# Fitting a nanobody to RaiA

A tyrosine on a beta strand, with its broad aromatic ring, is the landmark of this site on RaiA, the bacterial ribosome-associated translation inhibitor. Around it, strands and loops present a mix of hydrophobic and charged side chains. The binder is a nanobody (VHH), with three binding loops, CDR1 to CDR3, on a supporting framework.

Target sequence: MLPVQITVRDFDLSPAVEDHIRKRAEKLTRVCRRVSSCRVVIELPQKHKHQGKLYNVRLDITVPGKELAVTRKCDEDIYVAIRDAFNAVERQLEEHSHIRQGRVKTHHHVMHGYVARLIAKEGYGFIRGVDGTEYYFSITNVHYPHFNQLLVGDAVEYTAEAVNEGWQAHHVVRERYNNHAEL

Starting nanobody: EVQLLESGGGEVQPGGSLRLSCAASGFTLGRYPMSWYRQAPGKQREWVSTILPNGSTGYAESVKGRFTISRDNAKNTLYLQMSSLRAEDTAVYYCARVERRRHDGTSGDAPFVWGQGTLVTVKP

Backbone model:
């Protein structure tokens, strides 16, 4: 079951629109079965003085090895804004899947990055490498410290492997300089 | 108080150079991943460069070879040396520190402490 979180700001969302969003989110699992979460944020930009309303739709989609986000200046028609946001994410998911149909690529040398996101409840997270790439990792990929002791923002070392749905980090180790207790 | 103060922006001709500075206070800059981001009018804020505590650096493809991130830990200051500037580099440039958060069992995005930004304009 795909967890879908809908956040609405500055207006009331009708049940018909909510149902439409949930149907489009279900379609994401047909494009990529490993989609693990979908967050939808819908808002009206506060600074617009135009007579029409411009809906802004943002999607935050999580898959192993990649986080996708779509933020667009939206349409006066909320259904069009939702459609365009989901279409953009679906294209990204399709590209993500097709890229990895080729050769598996493994980075055997030590890479450097920081923990960009943790989904602690589900036991995984993402590293932002200094190369700009996001790398998926789970509890099983963490060598030191235990996954439960990692913090978002920790600098880490790792090795990487290209997988079907992105890049995966292995042998994740927190760098010693990040162990200082500044919090 | 944690603060990031950018400076060094301005107007420059294509092919020109600028050096941006980001003075940090309230924390030791060299202990955090530090980044530069930029935002052109009407566009989303985009990553430009990162330096890690161990000195490792990385760059967005669009600026690689033209921009250099560095820091001076004695002055607690982050730098972005920009050269071969193009019209496409026109943006507000932001210094950012990746926050370090306790793992609390909820999902979340990496938070940043942001500076106020410094405008770089490359005239046609």
């Amino acid at each position: 079951m795909l967890p879908v979180q809908i956040t609405v700001r500055d207006f009331d969302l009708s049940p018909a629109v909510e149902d439409h969003i949930r149907k489009r989110a279900e379609k994401l699992t047909r494009v990529c079965r490993r989609v693990s979460s979908c967050r939808v944020v819908i808002e009206l930009p506060q600074k617009h003085k135009h007579q029409g309303k411009l809906y802004n739709v943002r999607l935050d989609i999580t898959v192993p090895g990649k986080e996708l986000a779509v933020t667009r200046k939206c349409d006066e028609d909320i259904y069009v804004a939702i459609r365009d946001a989901f279409n953009a994410v679906e294209r990204q998911l399709e590209e993500h899947s097709h890229i990895r149909q080729g050769r598996v690529k493994t980075h055997h040398h030590v890479m450097h990055g920081y923990v960009a996101r943790l989904i602690a409840k589900e036991g995984y997270g993402f590293i932002r490498g200094v190369d700009g790439t996001e790398y998926y990792f789970s509890i099983t990929n963490v060598h030191y410290p235990h996954f439960n002791q990692l913090l978002v923002g920790d600098a880490v070392e790792y090795t990487a492997e290209a997988v079907n749905e992105g890049w995966q980090a292995h042998h994740v180790v927190r760098e010693r300089y990040n162990n200082h207790a500044e919090l | 108080e944690v603060q990031l103060l950018e400076s060094g922006g301005g107007e420059v001709q294509p092919g020109g150079s600028l050096r941006l500075s980001c003075a940090a206070s309230g924390f030791t800059l060299g202990r955090y991943p530090m980044s530069w981001y930029r935002q052109a009018p009407g566009k989303q804020r985009e990553w430009v460069s990162t330096i890690l505590p161990n000195g490792s650096t990385g760059y967005a493809e669009s600026v690689k070879g033209r921009f250099t991130i560095s820091r001076d830990n004695a002055k607690n200051t982050l730098y972005l040396q920009m050269s071969s500037l193009r019209a496409e580099d026109t943006a507000v440039y932001y210094c950012a520190r990746v926050e370090r958060r306790r793992h609390d069992g909820t999902s979340g995005d990496a938070p940043f402490v942001w500076g106020q930004g410094t405008l770089v304009t490359v005239k046609p």

Every structure here is computed, and each effect on binding comes from a calculated assessment of the interface rather than an experiment. Numbering runs sequentially along each chain and follows no antibody scheme.

In the starting model, the binder's Pro33 and Val98 rest against that tyrosine, the target's Tyr114. CDR2 covers target His112 and Val130, while CDR3 spans target residues Ala116 to Ala120 and Leu151 to Asp154. All mutations are in the nanobody. Each mutant is built from and compared with the best design so far, called the reference.

1. Q: What does T50V+R100S+D109Y do? A: It is predicted to weaken binding greatly. In the reference, binder Arg100 and Asp109 form salt bridges from CDR3 to target Asp154 and Arg117, respectively, while Thr50 in CDR2 grazes target Tyr114. The mutant cannot be placed reliably. Removing both charge pairs is a plausible cause, but the three mutations cannot be judged separately.

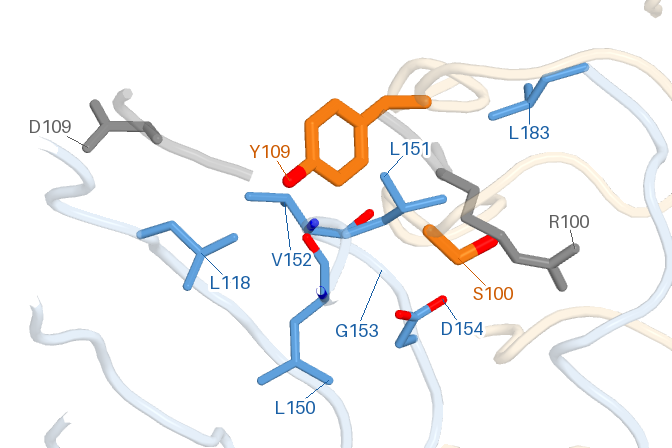
R100S and D109Y are overlaid on the reference pose near target Leu118, Leu151 and Asp154, with old side chains gray, new ones orange and target residues blue. Dashes in these pictures mark polar contacts in a single prediction; only those that persist from model to model count as bonds in the text.

2. Q: How does L52P in CDR2 fare? A: The modelled interface deteriorates sharply. Binder Leu52 lies across target His112, Gly113 and Val130, and no dependable pose emerges with proline. Its short ring probably cannot cover the same surface, and it may also distort the backbone.

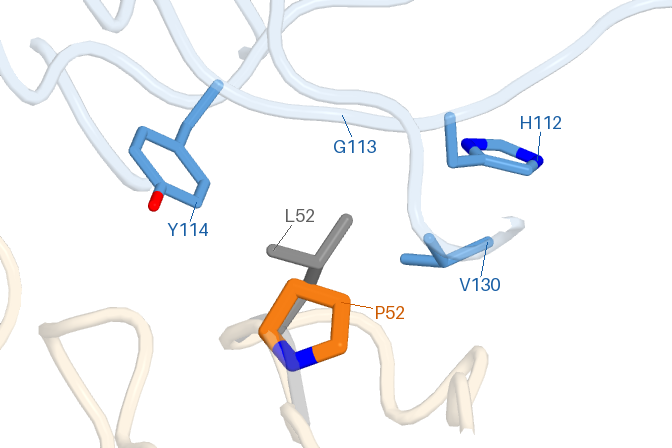
L52P is laid onto the reference pose beside target His112, Gly113, Tyr114 and Val130.

3. Q: What happens with S56Y, also in CDR2? A: Predicted binding is essentially unchanged, so the reference stays. Like the serine, the tyrosine sits against target His112, and it adds a hydrogen bond to it. Elsewhere, packing appears at target Asp131 and Tyr177, but binder Arg31 loses its hold on target His180. The gains and losses may cancel.

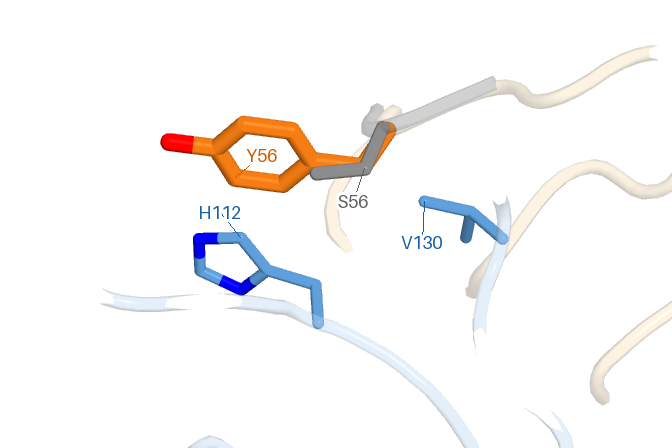
S56Y is shown with target His112 and Val130.

4. Q: What is the effect of E99V in CDR3? A: It is predicted to destabilize the complex. Binder Glu99 only brushes target Val152 and Gly153, and the mutant's placement is uncertain, so the contacts do not explain the loss. A branched valine might alter the shape of the loop.

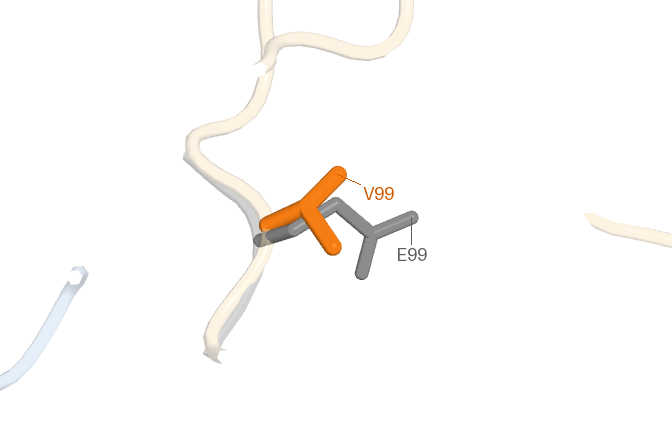
E99V is shown with no target residue close enough to draw.

5. Q: And E99D+G108D+A110S, all in CDR3? A: This combination is predicted to weaken binding. Binder Ala110 rests on target Ala116, their backbones joined by a hydrogen bond, whereas binder Glu99 and Gly108 hardly reach the target. The mutant has no trustworthy pose. Replacing a flexible glycine or making the alanine site polar could matter, though no mutation is isolated.

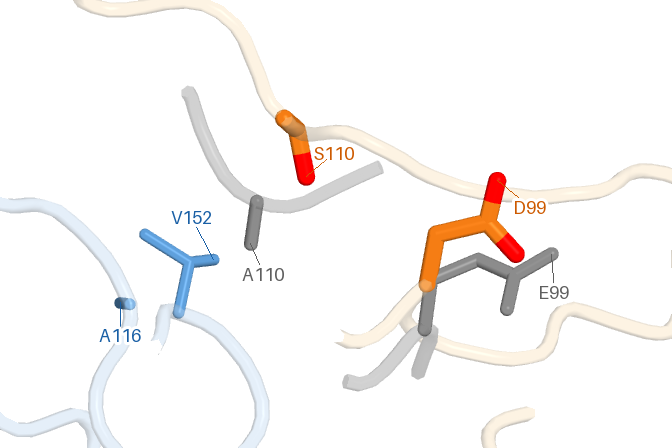
A110S and E99D appear with target Ala116 and Val152.

6. Q: What comes of R31I+S56M+A110M, one mutation in each CDR? A: The modelled interface deteriorates badly. Binder Arg31 hydrogen-bonds to target His180, which an isoleucine side chain cannot do. The small binder residues Ser56 and Ala110, against target His112 and Ala116, both become long methionines. Crowding may contribute, but without a reliable pose the cause remains open.

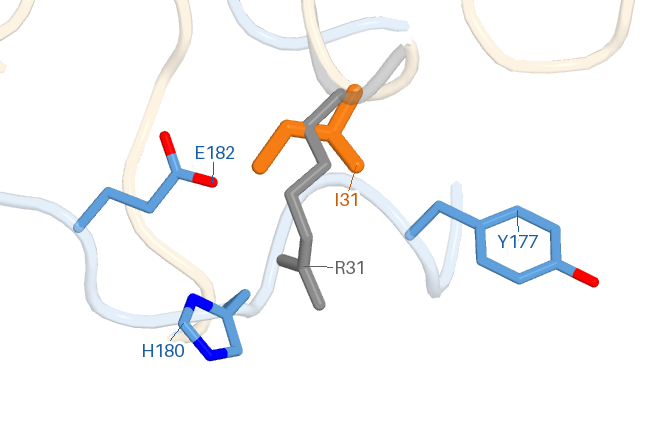
R31I is superimposed on the reference pose near target Tyr177, His180 and Glu182.

7. Q: How does D109M in CDR3 compare? A: The modelled interface holds about level, and the mutation is not kept. The salt bridge to target Arg117 gives way to a glancing contact. Binder Arg31 and Ala110 lose hydrogen bonds, while new packing forms at target Asp131, Gly153 and Leu183. This charge pair therefore looks dispensable.

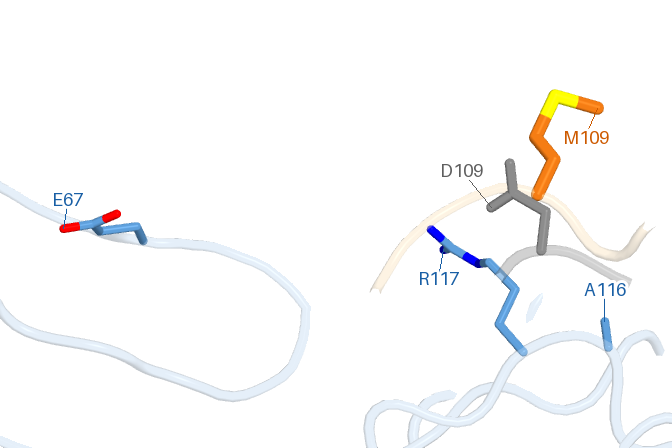
D109M is shown with target Glu67, Ala116 and Arg117.

8. Q: What does P33V in CDR1 do? A: It is predicted to strengthen binding, and this mutant becomes the reference. Valine lies against target Tyr114 as proline did, and binder Arg31 loses contact with target His180, so the contacts alone do not account for the gain. Valine may fit the aromatic ring more snugly, or free the backbone from proline's constraint.

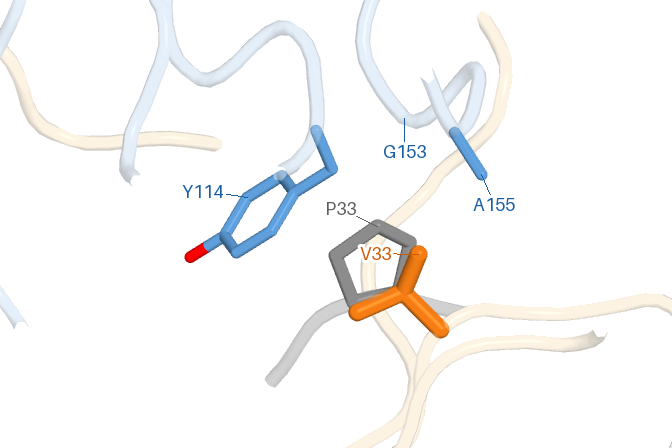
P33V is shown beside target Tyr114, Gly153 and Ala155.

9. Q: What about P53K in CDR2? A: It is predicted to destabilize the complex severely. Binder Pro53 makes a compact, nonpolar contact with target Ala155, and the lysine mutant finds no convincing pose. A long, charged side chain probably suits this spot poorly, and the loop may depend on proline's rigidity.

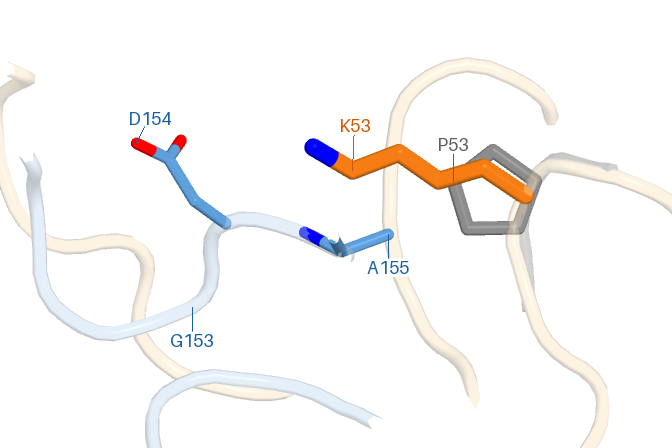
P53K is overlaid on the reference pose next to target Gly153, Asp154 and Ala155.

10. Q: How does G58V in CDR2 turn out? A: Binding is predicted to weaken greatly. Binder Gly58 only skims target Val130, and the mutant's position is unresolved. So slight a contact explains little, but glycine can matter by leaving space or by adopting backbone angles that other residues resist.

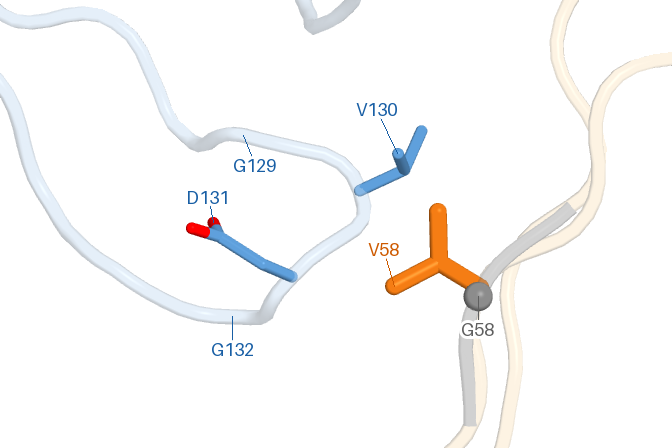
G58V is laid onto the reference pose by target Gly129, Val130, Asp131 and Gly132.

11. Q: What follows from V98Y in CDR3? A: The modelled interface deteriorates steeply. Binder Val98 leans on target Tyr114, and with tyrosine in its place the complex cannot be modelled with confidence. Two aromatic rings can pack well together, but there is probably too little room for that here.

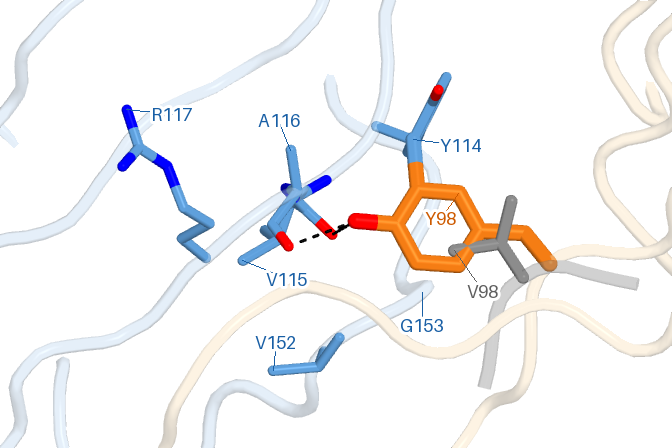
V98Y is shown among target Tyr114, Ala116, Val152 and Gly153.

12. Q: Back in CDR2, what does G58P do? A: It is predicted to destabilize the complex strongly. Glycine's light touch on target Val130 is again the only contact at stake, and no firm pose results. Proline adds bulk and restricts the backbone, so either explanation offered for valine could apply.

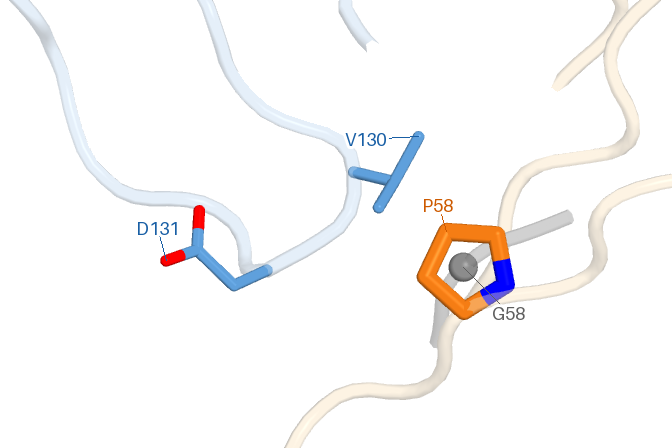
G58P appears with target Val130 and Asp131.

13. Q: What is the result of R100I in CDR3? A: A large weakening of binding is predicted. Binder Arg100 touches target Gly153 and forms a salt bridge with target Asp154, although it also lies near the like charge of target Arg174. Isoleucine contacts target Leu151, Gly153 and Asn179 but cannot pair with the aspartate. The salt bridge appears to be worth more than the extra packing and any relief from repulsion.

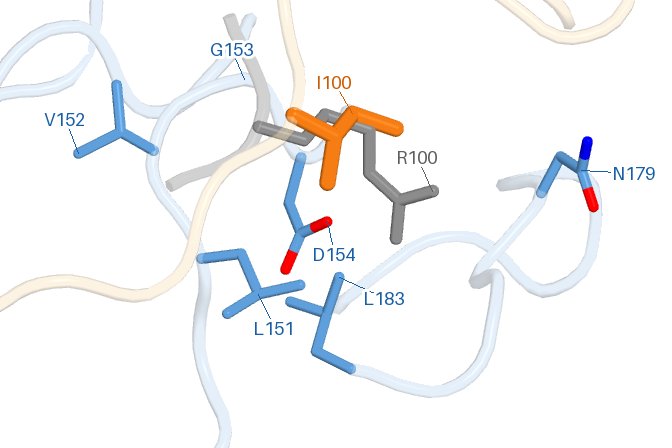
R100I is shown with target Leu151, Gly153, Asp154 and Asn179.

14. Q: How does L52Y+E99R+T106Y fare? A: The modelled interface deteriorates drastically. Binder Leu52, seated on target His112, Gly113 and Val130, becomes a larger aromatic residue. In CDR3, Glu99 reverses its charge and Thr106, which just reaches target Arg117, gains bulk. No clear pose emerges. Positions 52 and 99 are each sensitive to other substitutions, so either could contribute.

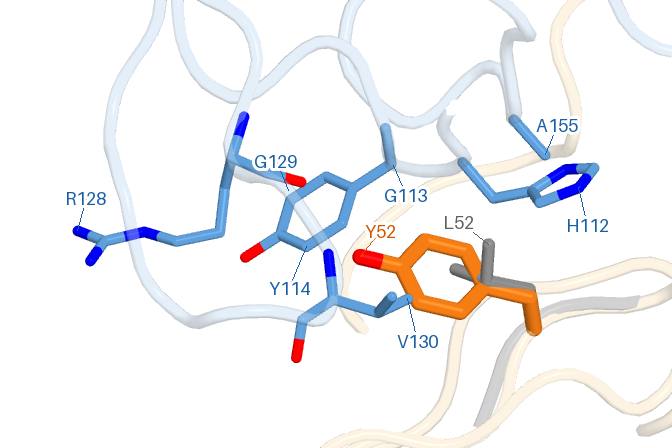
L52Y is superimposed on the reference pose near target His112, Gly113, Tyr114 and Val130.

15. Q: What happens with H103A in CDR3? A: It is predicted to stabilize the complex, and it joins P33V in the reference. Before the mutation, binder His103 makes only marginal contact with target Leu118, Ile119 and Ala120. Alanine settles against that leucine, suggesting that a methyl group suits this hydrophobic patch better than a polar ring does.

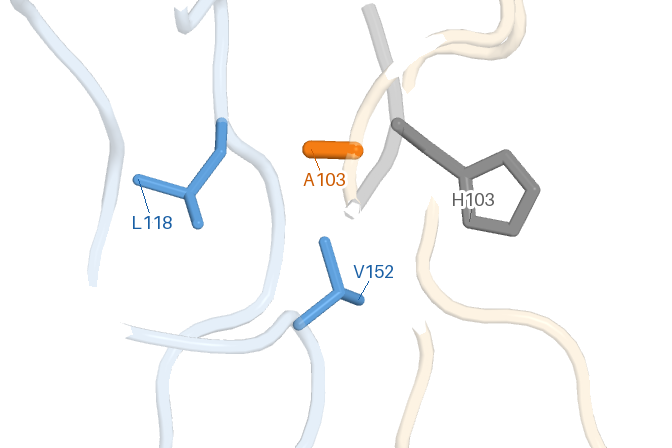
H103A is shown with target Leu118 and Val152.

16. Q: And G58F in CDR2? A: This mutation is predicted to weaken binding severely. A large ring replaces the glycine at the edge of target Val130, and the nanobody has no reliable placement. Valine, proline and phenylalanine all fare poorly here, which points to a need for glycine's small size or backbone freedom.

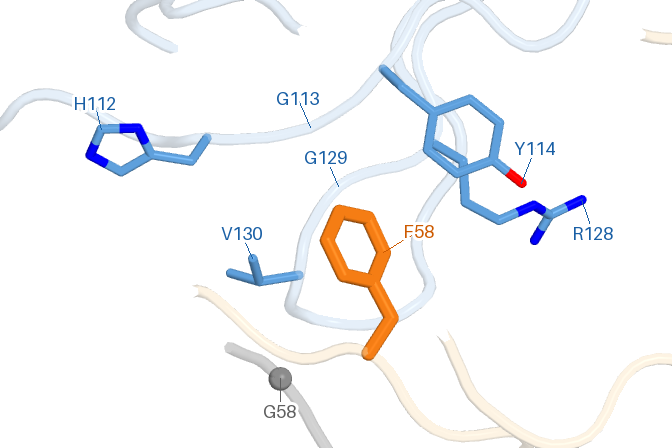
G58F is shown near target His112, Tyr114, Arg128 and Val130.

17. Q: What does N54K+T57F+V98S do? A: The modelled interface improves, and all three mutations enter the reference. In CDR2, Asn54 hydrogen-bonds to target His112 and Glu175, whereas Lys54 keeps the packing on that glutamate and bonds to the backbone of target Arg176. Binder Phe57, like the threonine, scarcely meets target Val130, and Ser98 in CDR3 gives up most of valine's contact with target Tyr114. The pose also shifts: binder Ser56 gains a hydrogen bond to target His112, binder Glu99 and Arg101 close onto target Val152, and binder Ala110 loses its backbone bond to target Ala116. The benefit may lie in this rearrangement, and no single mutation can take the credit.

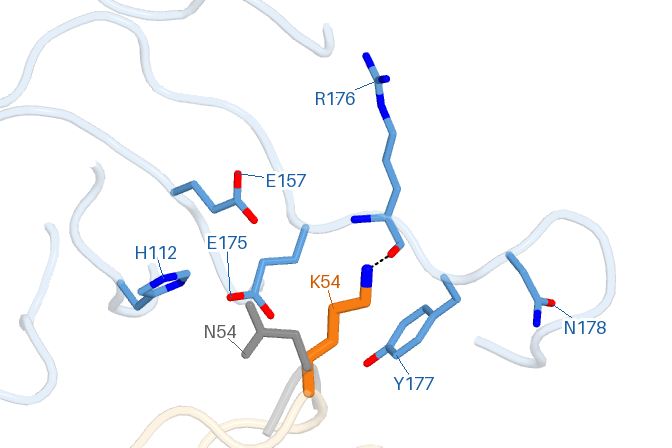
N54K is shown with target His112, Glu175, Arg176 and Tyr177.

18. Q: How does V33Y in CDR1 compare? A: It is predicted to destabilize the complex greatly. Binder Val33 nestles against target Tyr114, and the mutant yields no credible pose. Since proline and valine both fit here, the likely problem is the size of the new ring.

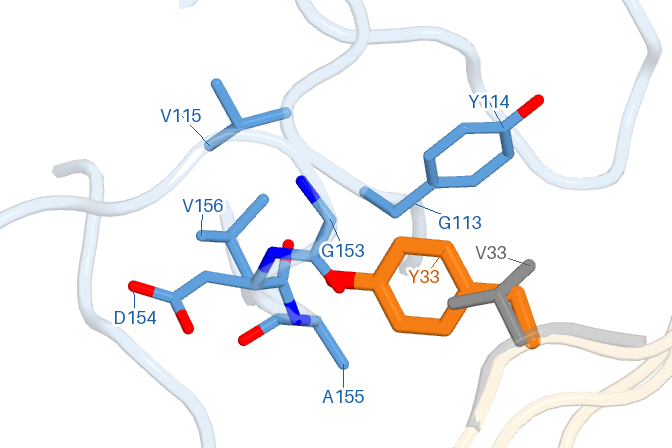
V33Y is laid onto the reference pose beside target Tyr114, Gly153, Asp154 and Ala155.

The best design overall carries P33V+N54K+T57F+V98S+H103A. It is predicted to bind far more strongly than the starting nanobody, and its interface is modelled with confidence.

Final sequence: EVQLLESGGGEVQPGGSLRLSCAASGFTLGRYVMSWYRQAPGKQREWVSTILPKGSFGYAESVKGRFTISRDNAKNTLYLQMSSLRAEDTAVYYCARSERRRADGTSGDAPFVWGQGTLVTVKP

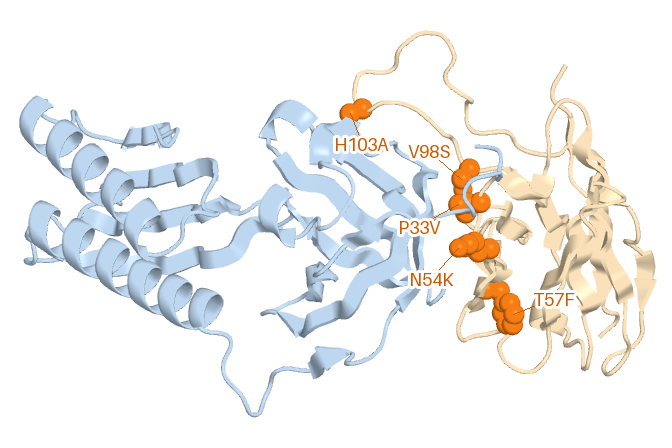
The final complex has the target in pale blue and the binder in pale orange, with side chains that differ from the start as orange spheres.

So what does RaiA want from a binder? The predictions favor compact side chains around target Tyr114, with valine at binder position 33 and a small residue at 98. Next door, they favor binder Leu52 across target His112, Gly113, Tyr114 and Val130, with Pro53 and Gly58 retained in the same CDR. Framework Trp47 extends that packing to target Asp131 and Gly132, and alanine at binder position 103 suits target Leu118.

Among polar contacts, the best supported is the salt bridge from binder Arg100 to target Asp154, whereas the charge at binder position 109 appears optional. Binder Glu99, Arg101 and Arg102 line target Leu151 and Val152, with a hydrogen bond between the two backbones. The final model also pairs binder Arg31 with target Glu182, binder Lys54 with the backbone of target Arg176, and binder Ser56 with target His112, though their separate contributions are unknown.

The predictions argue against tyrosine at binder positions 33 and 98, proline at 52, lysine at 53, added bulk at 58, valine at 99, and trading the charge at 100 for hydrophobic packing.